# Reading a nanobody interface, edit by edit

The target is a putative assimilatory nitrite reductase (NAD(P)H) small subunit from a mine drainage metagenome: MSEGFLCVAERSALARNAAISRSVGAYEVAIFDCDGELFALENACPHQGGPLVEGSVEQGVVTCPWHAWRFDLRTGCMTLGDFARVARFAVRIDEGRIWLSKEPIEE

The starting binder is a nanobody (VHH): QVQLQESGGGLVQPGGSLRLSCAASGSFSGDIFMGWYRQAPGKQREPVAISLSEDVTLYAEPVKGRFTISRDNAQNKVYLQMNSLKPEDTAVYYCWLQPVDSLPVSWGQGTQVTVSS

The two are predicted to dock like this:
Amino acid sequence: MSEGFLCVAERSALARNAAISRSVGAYEVAIFDCDGELFALENACPHQGGPLVEGSVEQGVVTCPWHAWRFDLRTGCMTLGDFARVARFAVRIDEGRIWLSKEPIEE
Amino acid sequence: QVQLQESGGGLVQPGGSLRLSCAASGSFSGDIFMGWYRQAPGKQREPVAISLSEDVTLYAEPVKGRFTISRDNAQNKVYLQMNSLKPEDTAVYYCWLQPVDSLPVSWGQGTQVTVSS
């Protein structure tokens, strides 16, 4: 469908205010629904690889379940300062499907 | 509920050293993150150093090798040893604290550091 994107799920696979993960190339990507808006981040926390898809989300911030490192879903940056970040992926909804960019968004 | 008190700021010549202290009081549960931000006149507040645990510390690039963050978990204190100070380090330094199980961050009132000949 879109150049540089992969279909990774039906939209219905991701409930409102929930998260799922999917493989894209060498990445595991966590996809979050925040009141209908989608965000996609590399699943592995840069600390020790904790699964961000299992993290709690509050006010657009995901908290890693292992050691509570927190990342802004819009930027992928650690909220306590730009000491760490996770890769971001472009995410689209098209014809009832979720599409992810094949590569992380470059800064 | 959480109060942060910074101390140790002041005027120092280039190449000098200062040690900032921050004491946290009040009630909070569990483990905490603590660290330092700074804000120079006319600039945005920027991160300096963060202590995520006794063993995990992170530094902003301009201060690596010159500043050292440490903490005393028994007293809920964090320190910032600042060596080889430069005029560019002139700023108000803010201590902050975030409980591991809580999203809100608590901030101190700041302490002025001025590096000038």
């Amino acid at each position: 469908m879109s150049e540089g994107f992969l279909c990774v799920a039906e939209r219905s696979a991701l409930a409102r205010n929930a998260a799922i993960s999917r493989s894209v190339g060498a990445y595991e990507v966590a996809i979050f629904d925040c009141d209908g808006e989608l965000f996609a981040l590399e699943n592995a926390c840069p600390h020790q690889g904790g699964p961000l898809v299992e993290g709690s989300v509050e006010q657009g911030v995901v908290t890693c379940p292992w050691h509570a490192w927190r990342f802004d879903l819009r930027t992928g940056c650690m909220t306590l300062g730009d000491f760490a970040r996770v890769a971001r992926f472009a995410v689209r909804i098209d014809e009832g499907r979720i599409w992810l960019s094949k590569e992380p968004i470059e800064e | 509920q959480v109060q942060l008190q910074e101390s140790g700021g002041g005027l120092v010549q280039p190449g000098g050293s200062l040690r900032l202290s921050c004491a946290a009081s009040g009630s909070f549960s569990g483990d905490i993150f603590m660290g330092w931000y700074r804000q120079a006149p006319g600039k945005q507040r920027e991160p300096v150093a963060i202590s995520l645990s006794e063993d995990v510390t992170l530094y902003a690039e301009p201060v690596k090798g010159r500043f050292t963050i440490s903490r005393d978990n028994a007293q809920n204190k964090v320190y910032l040893q600042m060596n080889s100070l430069k005029p560019e380090d002139t700023a108000v330094y803010y201590c902050w604290l975030q409980p591991v199980d809580s999203l809100p961050v608590s901030w101190g009132q700041g302490t002025q550091v001025t590096v000038s000949s």

At the site, the binder's CDR1, CDR2 and framework cover a largely hydrophobic patch formed by target A68, W69, M78, L80 and F83. CDR3 runs beside target R70 and reaches target E58, Q59 and V61. Numbering is sequential along each chain and follows no antibody scheme.

All structures and binding effects here are computed, and none are measured. Each candidate makes one edit to the working design, which is the best design so far.

## CDR3 and CDR1 around target R70 and L80

Problem: Is Q98L, in the binder's CDR3, likely to hurt the interaction with the target?

Solution: Yes, it is predicted to hurt it badly. Q98 lies against target R70 and hydrogen-bonds to it. Leucine is similar in size, but its side chain cannot form that bond. The candidate has no reliable modelled pose, so blaming the lost bond is an inference.

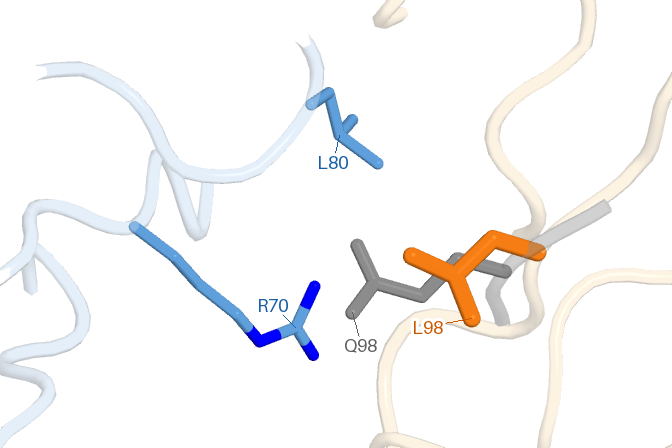
Q98L near target R70 and L80, with the old side chain gray, the new one orange and target residues blue. Only one of the repeated predictions is pictured each time, with dashes for its possible hydrogen bonds; the discussion ignores those that don't recur across predictions.

Problem: Choose one label for L103H in CDR3: beneficial, detrimental or neutral.

Solution: Detrimental, by prediction. L103 rests on target E58, Q59 and V61. Histidine keeps E58 but trades the others for target R70, while binder Q98 and V100 lose their packing on target R70 and A68, respectively. The polar ring seems to unsettle the loop.

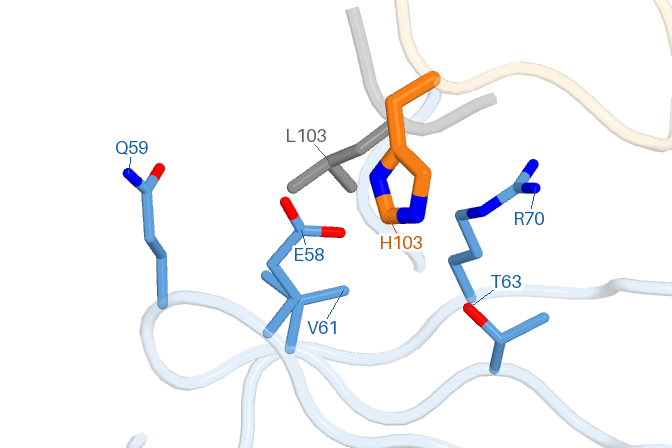
L103H with target E58, Q59, V61 and R70.

Problem: Does binding get worse or better with F33A in CDR1?

Solution: Much worse, the prediction says. The ring of F33 covers target A68 and L80, a span that alanine's methyl group probably cannot fill. The edited binder cannot be placed with confidence, so its contacts are unknown.

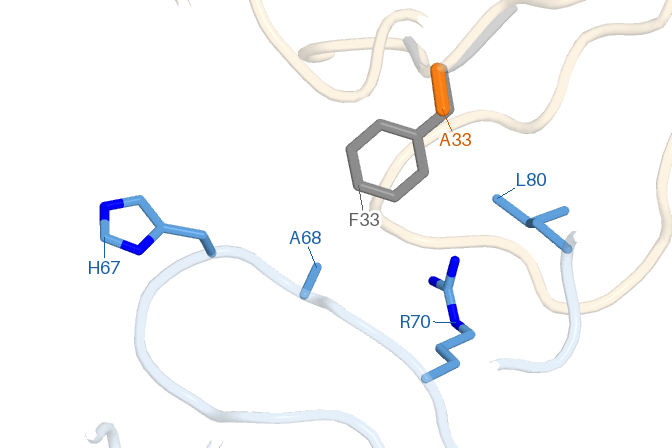
F33A with target H67, A68, R70 and L80.

Problem: Is binding diminished in the F33Y candidate?

Solution: Yes, predicted binding is greatly diminished. Tyrosine retains the ring that meets target A68 and L80 and adds a hydroxyl, which may lack room or a polar partner. No dependable pose is available to check that idea.

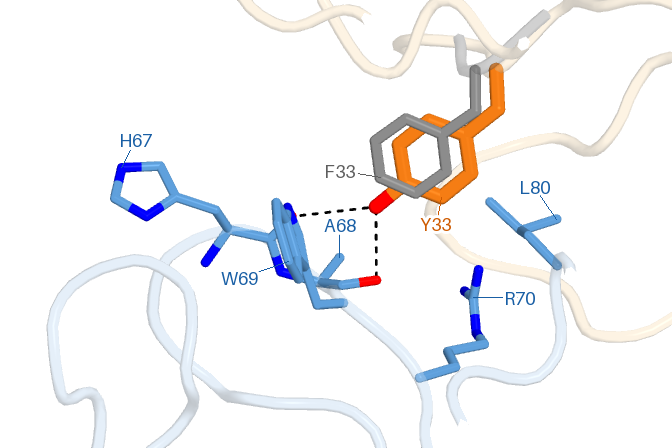
F33Y with target A68, W69 and L80.

## CDR2 at target W69 and M78

Problem: Does L52F in CDR2 impair binding to the target?

Solution: No, it improves predicted binding, and F52 joins the working design. Like leucine, phenylalanine sits against target W69 and M78, and binder L58 now reaches both as well. The larger, flat ring plausibly fits the tryptophan and methionine more snugly.

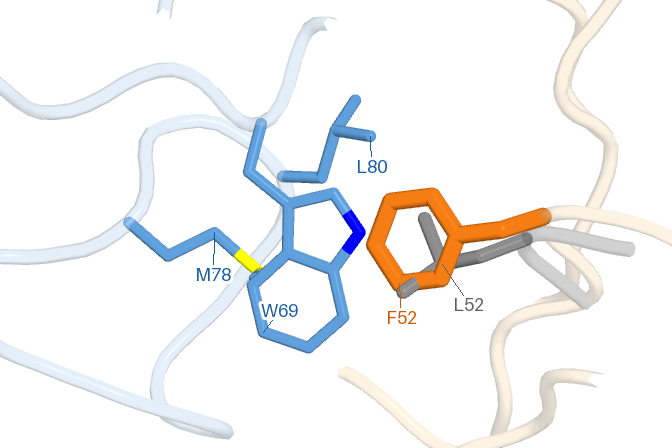
L52F with target W69, M78 and L80.

## CDR3 along target A68 and R70

Problem: Is V100F in CDR3 likely to hurt the interaction?

Solution: Yes, it is expected to hurt it. The backbone hydrogen bond to target R70 survives, the ring adds packing on target H67 and A68, and binder P99 gains a backbone bond to R70. However, binder Q98 loses contact with target L80. Accommodating the ring may cost the loop more than the new contacts repay.

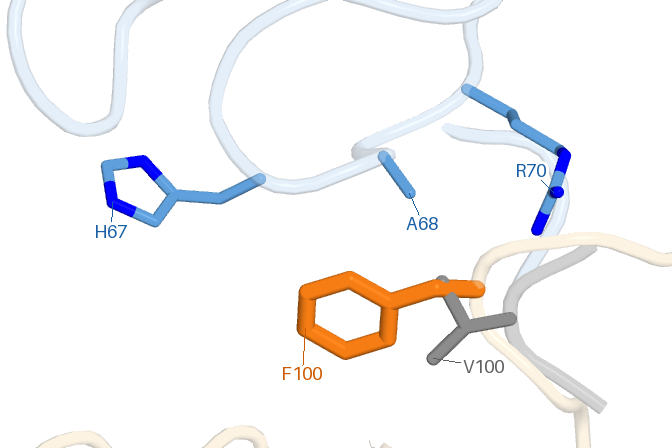
V100F with target H67, A68 and R70.

Problem: Which label suits Q98T: beneficial, detrimental or neutral?

Solution: Strongly detrimental, as computed. Threonine still hydrogen-bonds to target R70 and touches target L80, and binder P99 gains a backbone bond to R70. What disappears is glutamine's packing against that arginine. Together with Q98L, this suggests that the position needs both reach and polarity.

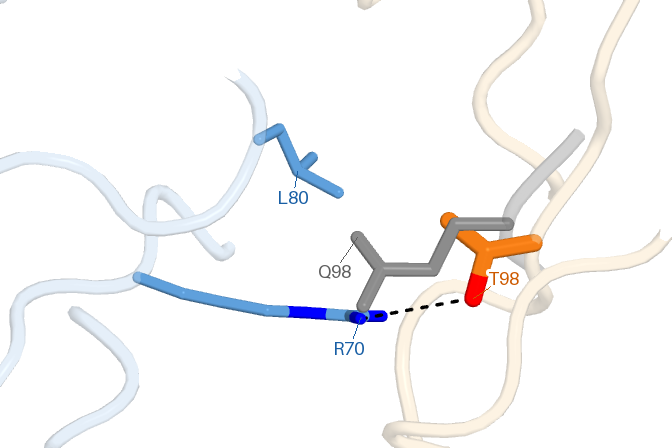
Q98T with target R70 and L80.

## CDR2 near target H47 and F83

Problem: Can you tell whether binding gets worse or better with V56E in CDR2?

Solution: Better, according to the prediction, so the working design now carries E56 alongside F52. Valine only grazes target H47 and W69, whereas glutamate lies against H47 and hydrogen-bonds to it. A longer side chain ending in a carboxylate suits a histidine partner, which apparently outweighs binder L58 losing contact with target M78.

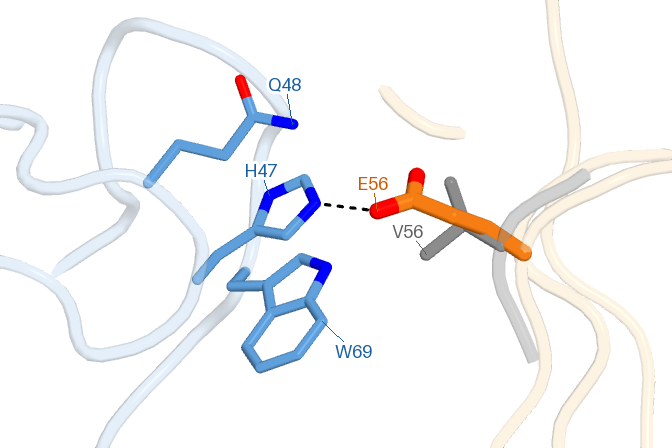
V56E with target H47, Q48 and W69.

Problem: Is binding diminished by L58G in CDR2?

Solution: Yes, modelled binding is diminished. L58 bridges target W69 and F83, while glycine, with no side chain, scarcely reaches F83. Binder F33 picks up a contact with W69, but that seems too little to replace the leucine's hydrophobic cover.

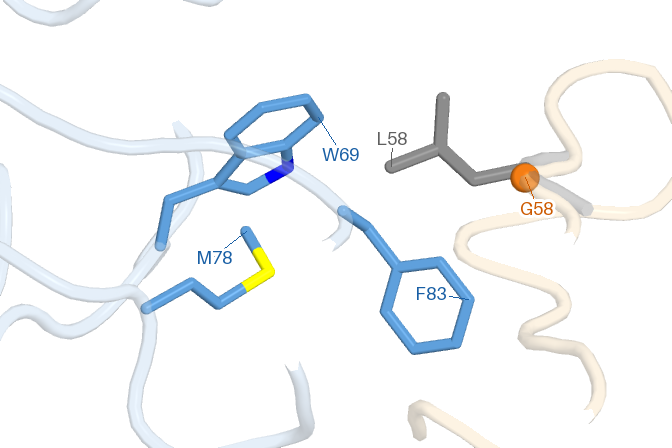
L58G with target W69, M78 and F83.

## The CDR3 backbone at target R70

Problem: Does S102F in CDR3 impair binding?

Solution: Yes, predicted binding is impaired. S102 hydrogen-bonds to target R70 through its backbone, and with phenylalanine only a glancing contact remains. The bulky ring probably displaces the main chain, which is how a side-chain edit can break a backbone bond.

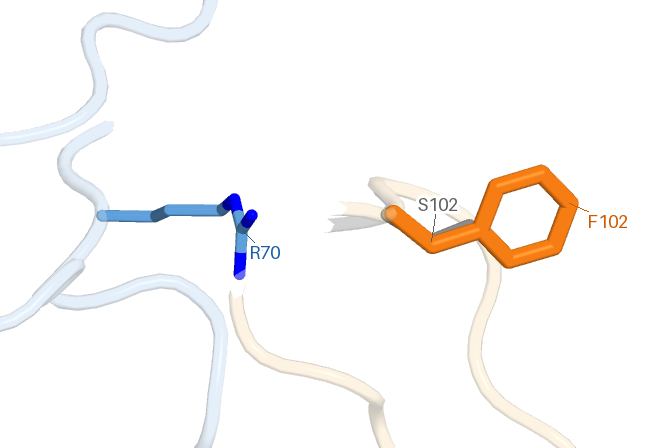
S102F with target R70.

## The hydrophobic patch around target L80

Problem: Would you expect F52Y in CDR2 to hurt the interaction?

Solution: Yes, the predicted loss is large. Tyrosine keeps the contacts with target W69 and M78. Elsewhere, the hydrogen bond from binder framework residue Y37 moves from the backbone of target L80 to that of G81, and binder V105 meets L80. The hydroxyl may be hard to accommodate in this nonpolar patch, shifting how the binder sits.

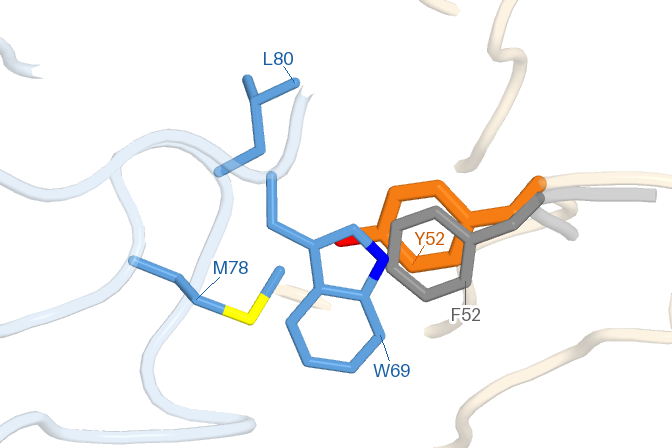
F52Y with target W69, M78 and L80.

Problem: With F52 and E56 in place, is F33A beneficial, detrimental or neutral?

Solution: Highly detrimental in the prediction. The ring's contacts with target A68 and L80 vanish, and alanine makes no lasting contact of its own. Binder L58 regains target M78, but the edited CDR2 does not appear to compensate for the missing ring.

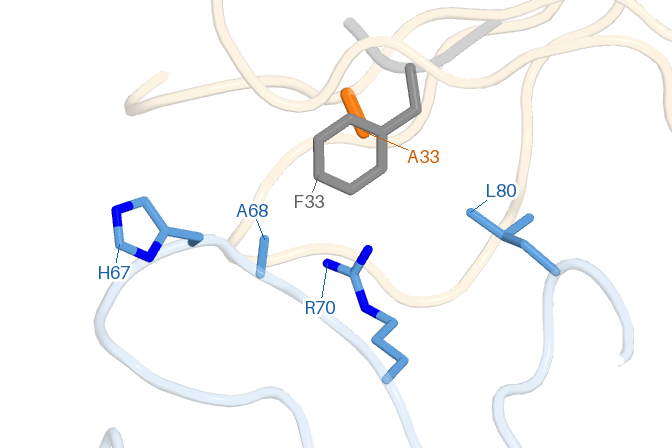
F33A with target H67, A68, R70 and L80.

Problem: Does binding get worse or better with L58Q?

Solution: Far worse, as modelled. Glutamine keeps target F83 but loses target W69. Binder Y37 and I50 both stop packing against target L80, Y37 moves its hydrogen bond to the backbone of target G81, and binder V105 meets L80. The resemblance to F52Y suggests that a polar group here disturbs the wider patch, which could explain why glutamine costs more than glycine.

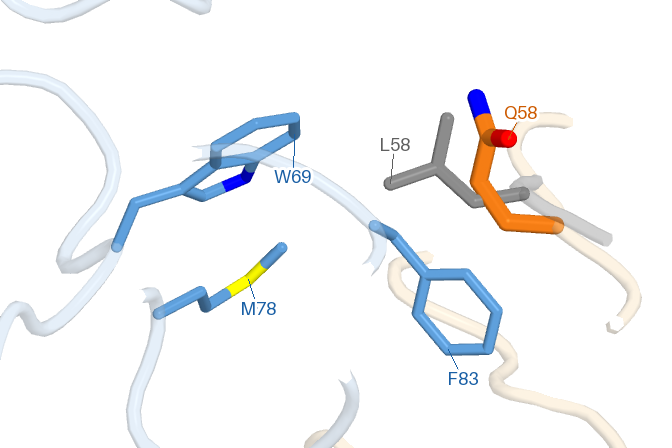
L58Q with target W69, M78 and F83.

## The middle of CDR3

Problem: Is binding diminished in the V100P candidate?

Solution: Yes, computed binding falls sharply. Proline preserves the backbone hydrogen bond to target R70 but loses valine's contact with target A68, while binder F33 gains target W69. The lost packing may matter, and proline's rigid ring may also strain the loop.

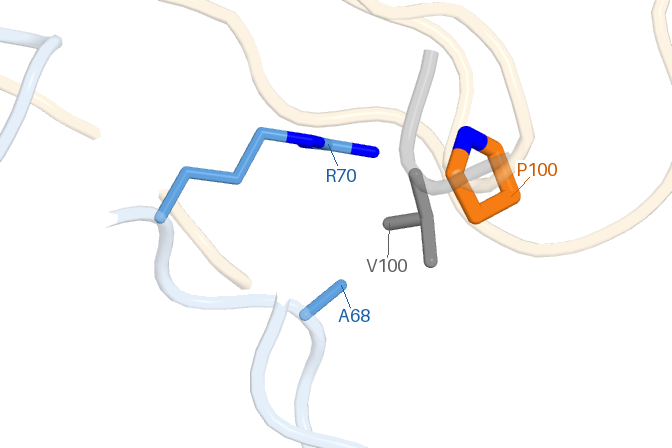
V100P with target A68 and R70.

Problem: Does D101Y impair binding of this nanobody?

Solution: Yes, binding is predicted to suffer. Aspartate and tyrosine both merely brush target R70, so the contacts do not explain the result.

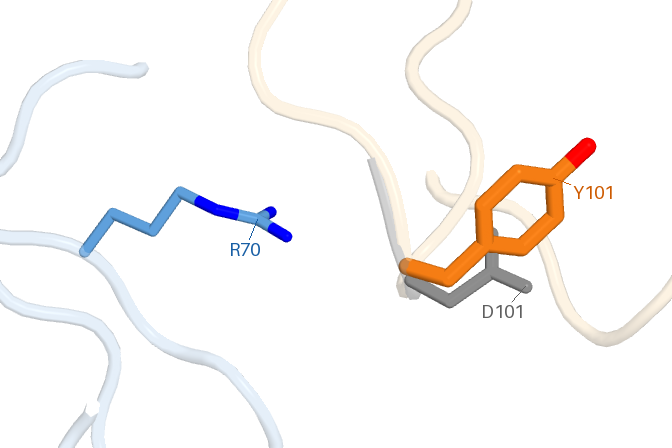
D101Y with target R70.

Problem: Is D101S likely to hurt the interaction?

Solution: No, the predicted interaction stays about the same, and the working design keeps D101. Serine, like aspartate, hardly meets target R70. The negative charge therefore seems dispensable, and tyrosine's bulk becomes the likelier cause of the D101Y result.

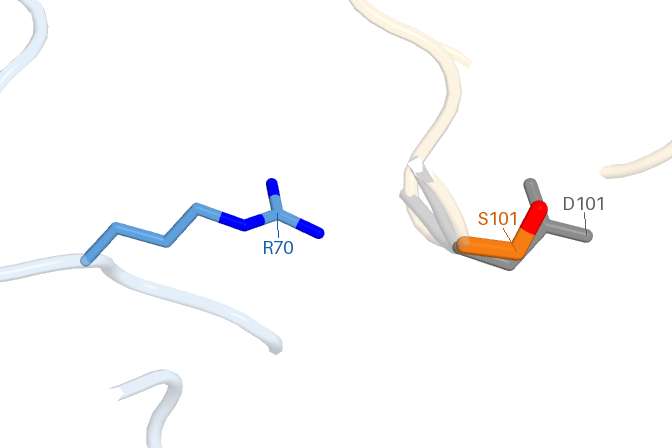
D101S with target R70.

## CDR2 at target H47

Problem: Choose one label for E56N: beneficial, detrimental or neutral.

Solution: Detrimental, by prediction. Asparagine still hydrogen-bonds to target H47 but no longer lies against it. It is both shorter than glutamate and uncharged, so this edit cannot separate the value of reach from that of charge.

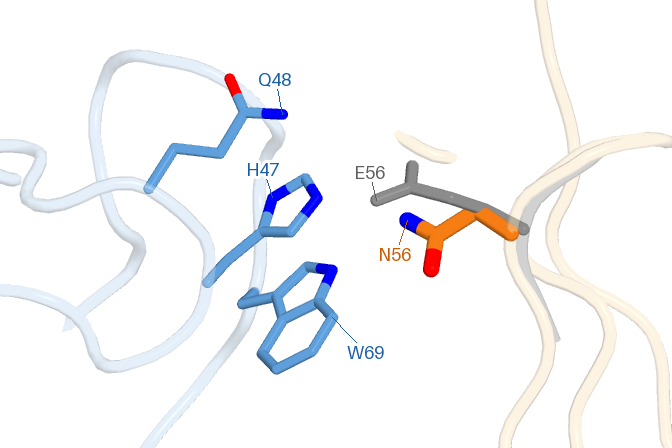
E56N with target H47, Q48 and W69.

## The whole interface

The best design overall carries L52F and V56E: QVQLQESGGGLVQPGGSLRLSCAASGSFSGDIFMGWYRQAPGKQREPVAISFSEDETLYAEPVKGRFTISRDNAQNKVYLQMNSLKPEDTAVYYCWLQPVDSLPVSWGQGTQVTVSS

Its predicted binding is far better than that of the starting design, and its modelled interface is moderately confident.

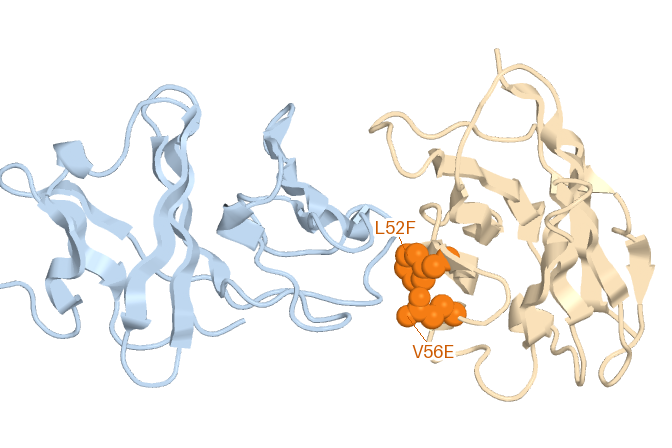
The final complex, with the target pale blue, the binder pale orange and the side chains changed by L52F and V56E as orange spheres.

On the target's hydrophobic patch, the predictions favor well-fitted nonpolar side chains: binder F33 on target A68 and L80, binder F52 on target W69 and M78, and binder L58 on target W69 and F83. They disfavor trimming positions 33 and 58, and they strongly disfavor the polar groups tried at all three, even a single added hydroxyl. Binder Y37, P47, I50 and W96 complete this surface in the model, although no candidate edits them.

At the target's polar residues, the predictions favor side chains long enough to pack as well as hydrogen-bond: binder E56 against target H47 and binder Q98 against target R70. Shorter replacements fall behind even when they keep the bond.

In the rest of CDR3, they favor keeping V100 and the small S102, whose backbones bond to target R70, and the nonpolar L103 against target E58, Q59 and V61. Binder position 101 accepts aspartate or serine. The predictions argue against large aromatic rings at positions 100 to 102, proline at 100 and histidine at 103.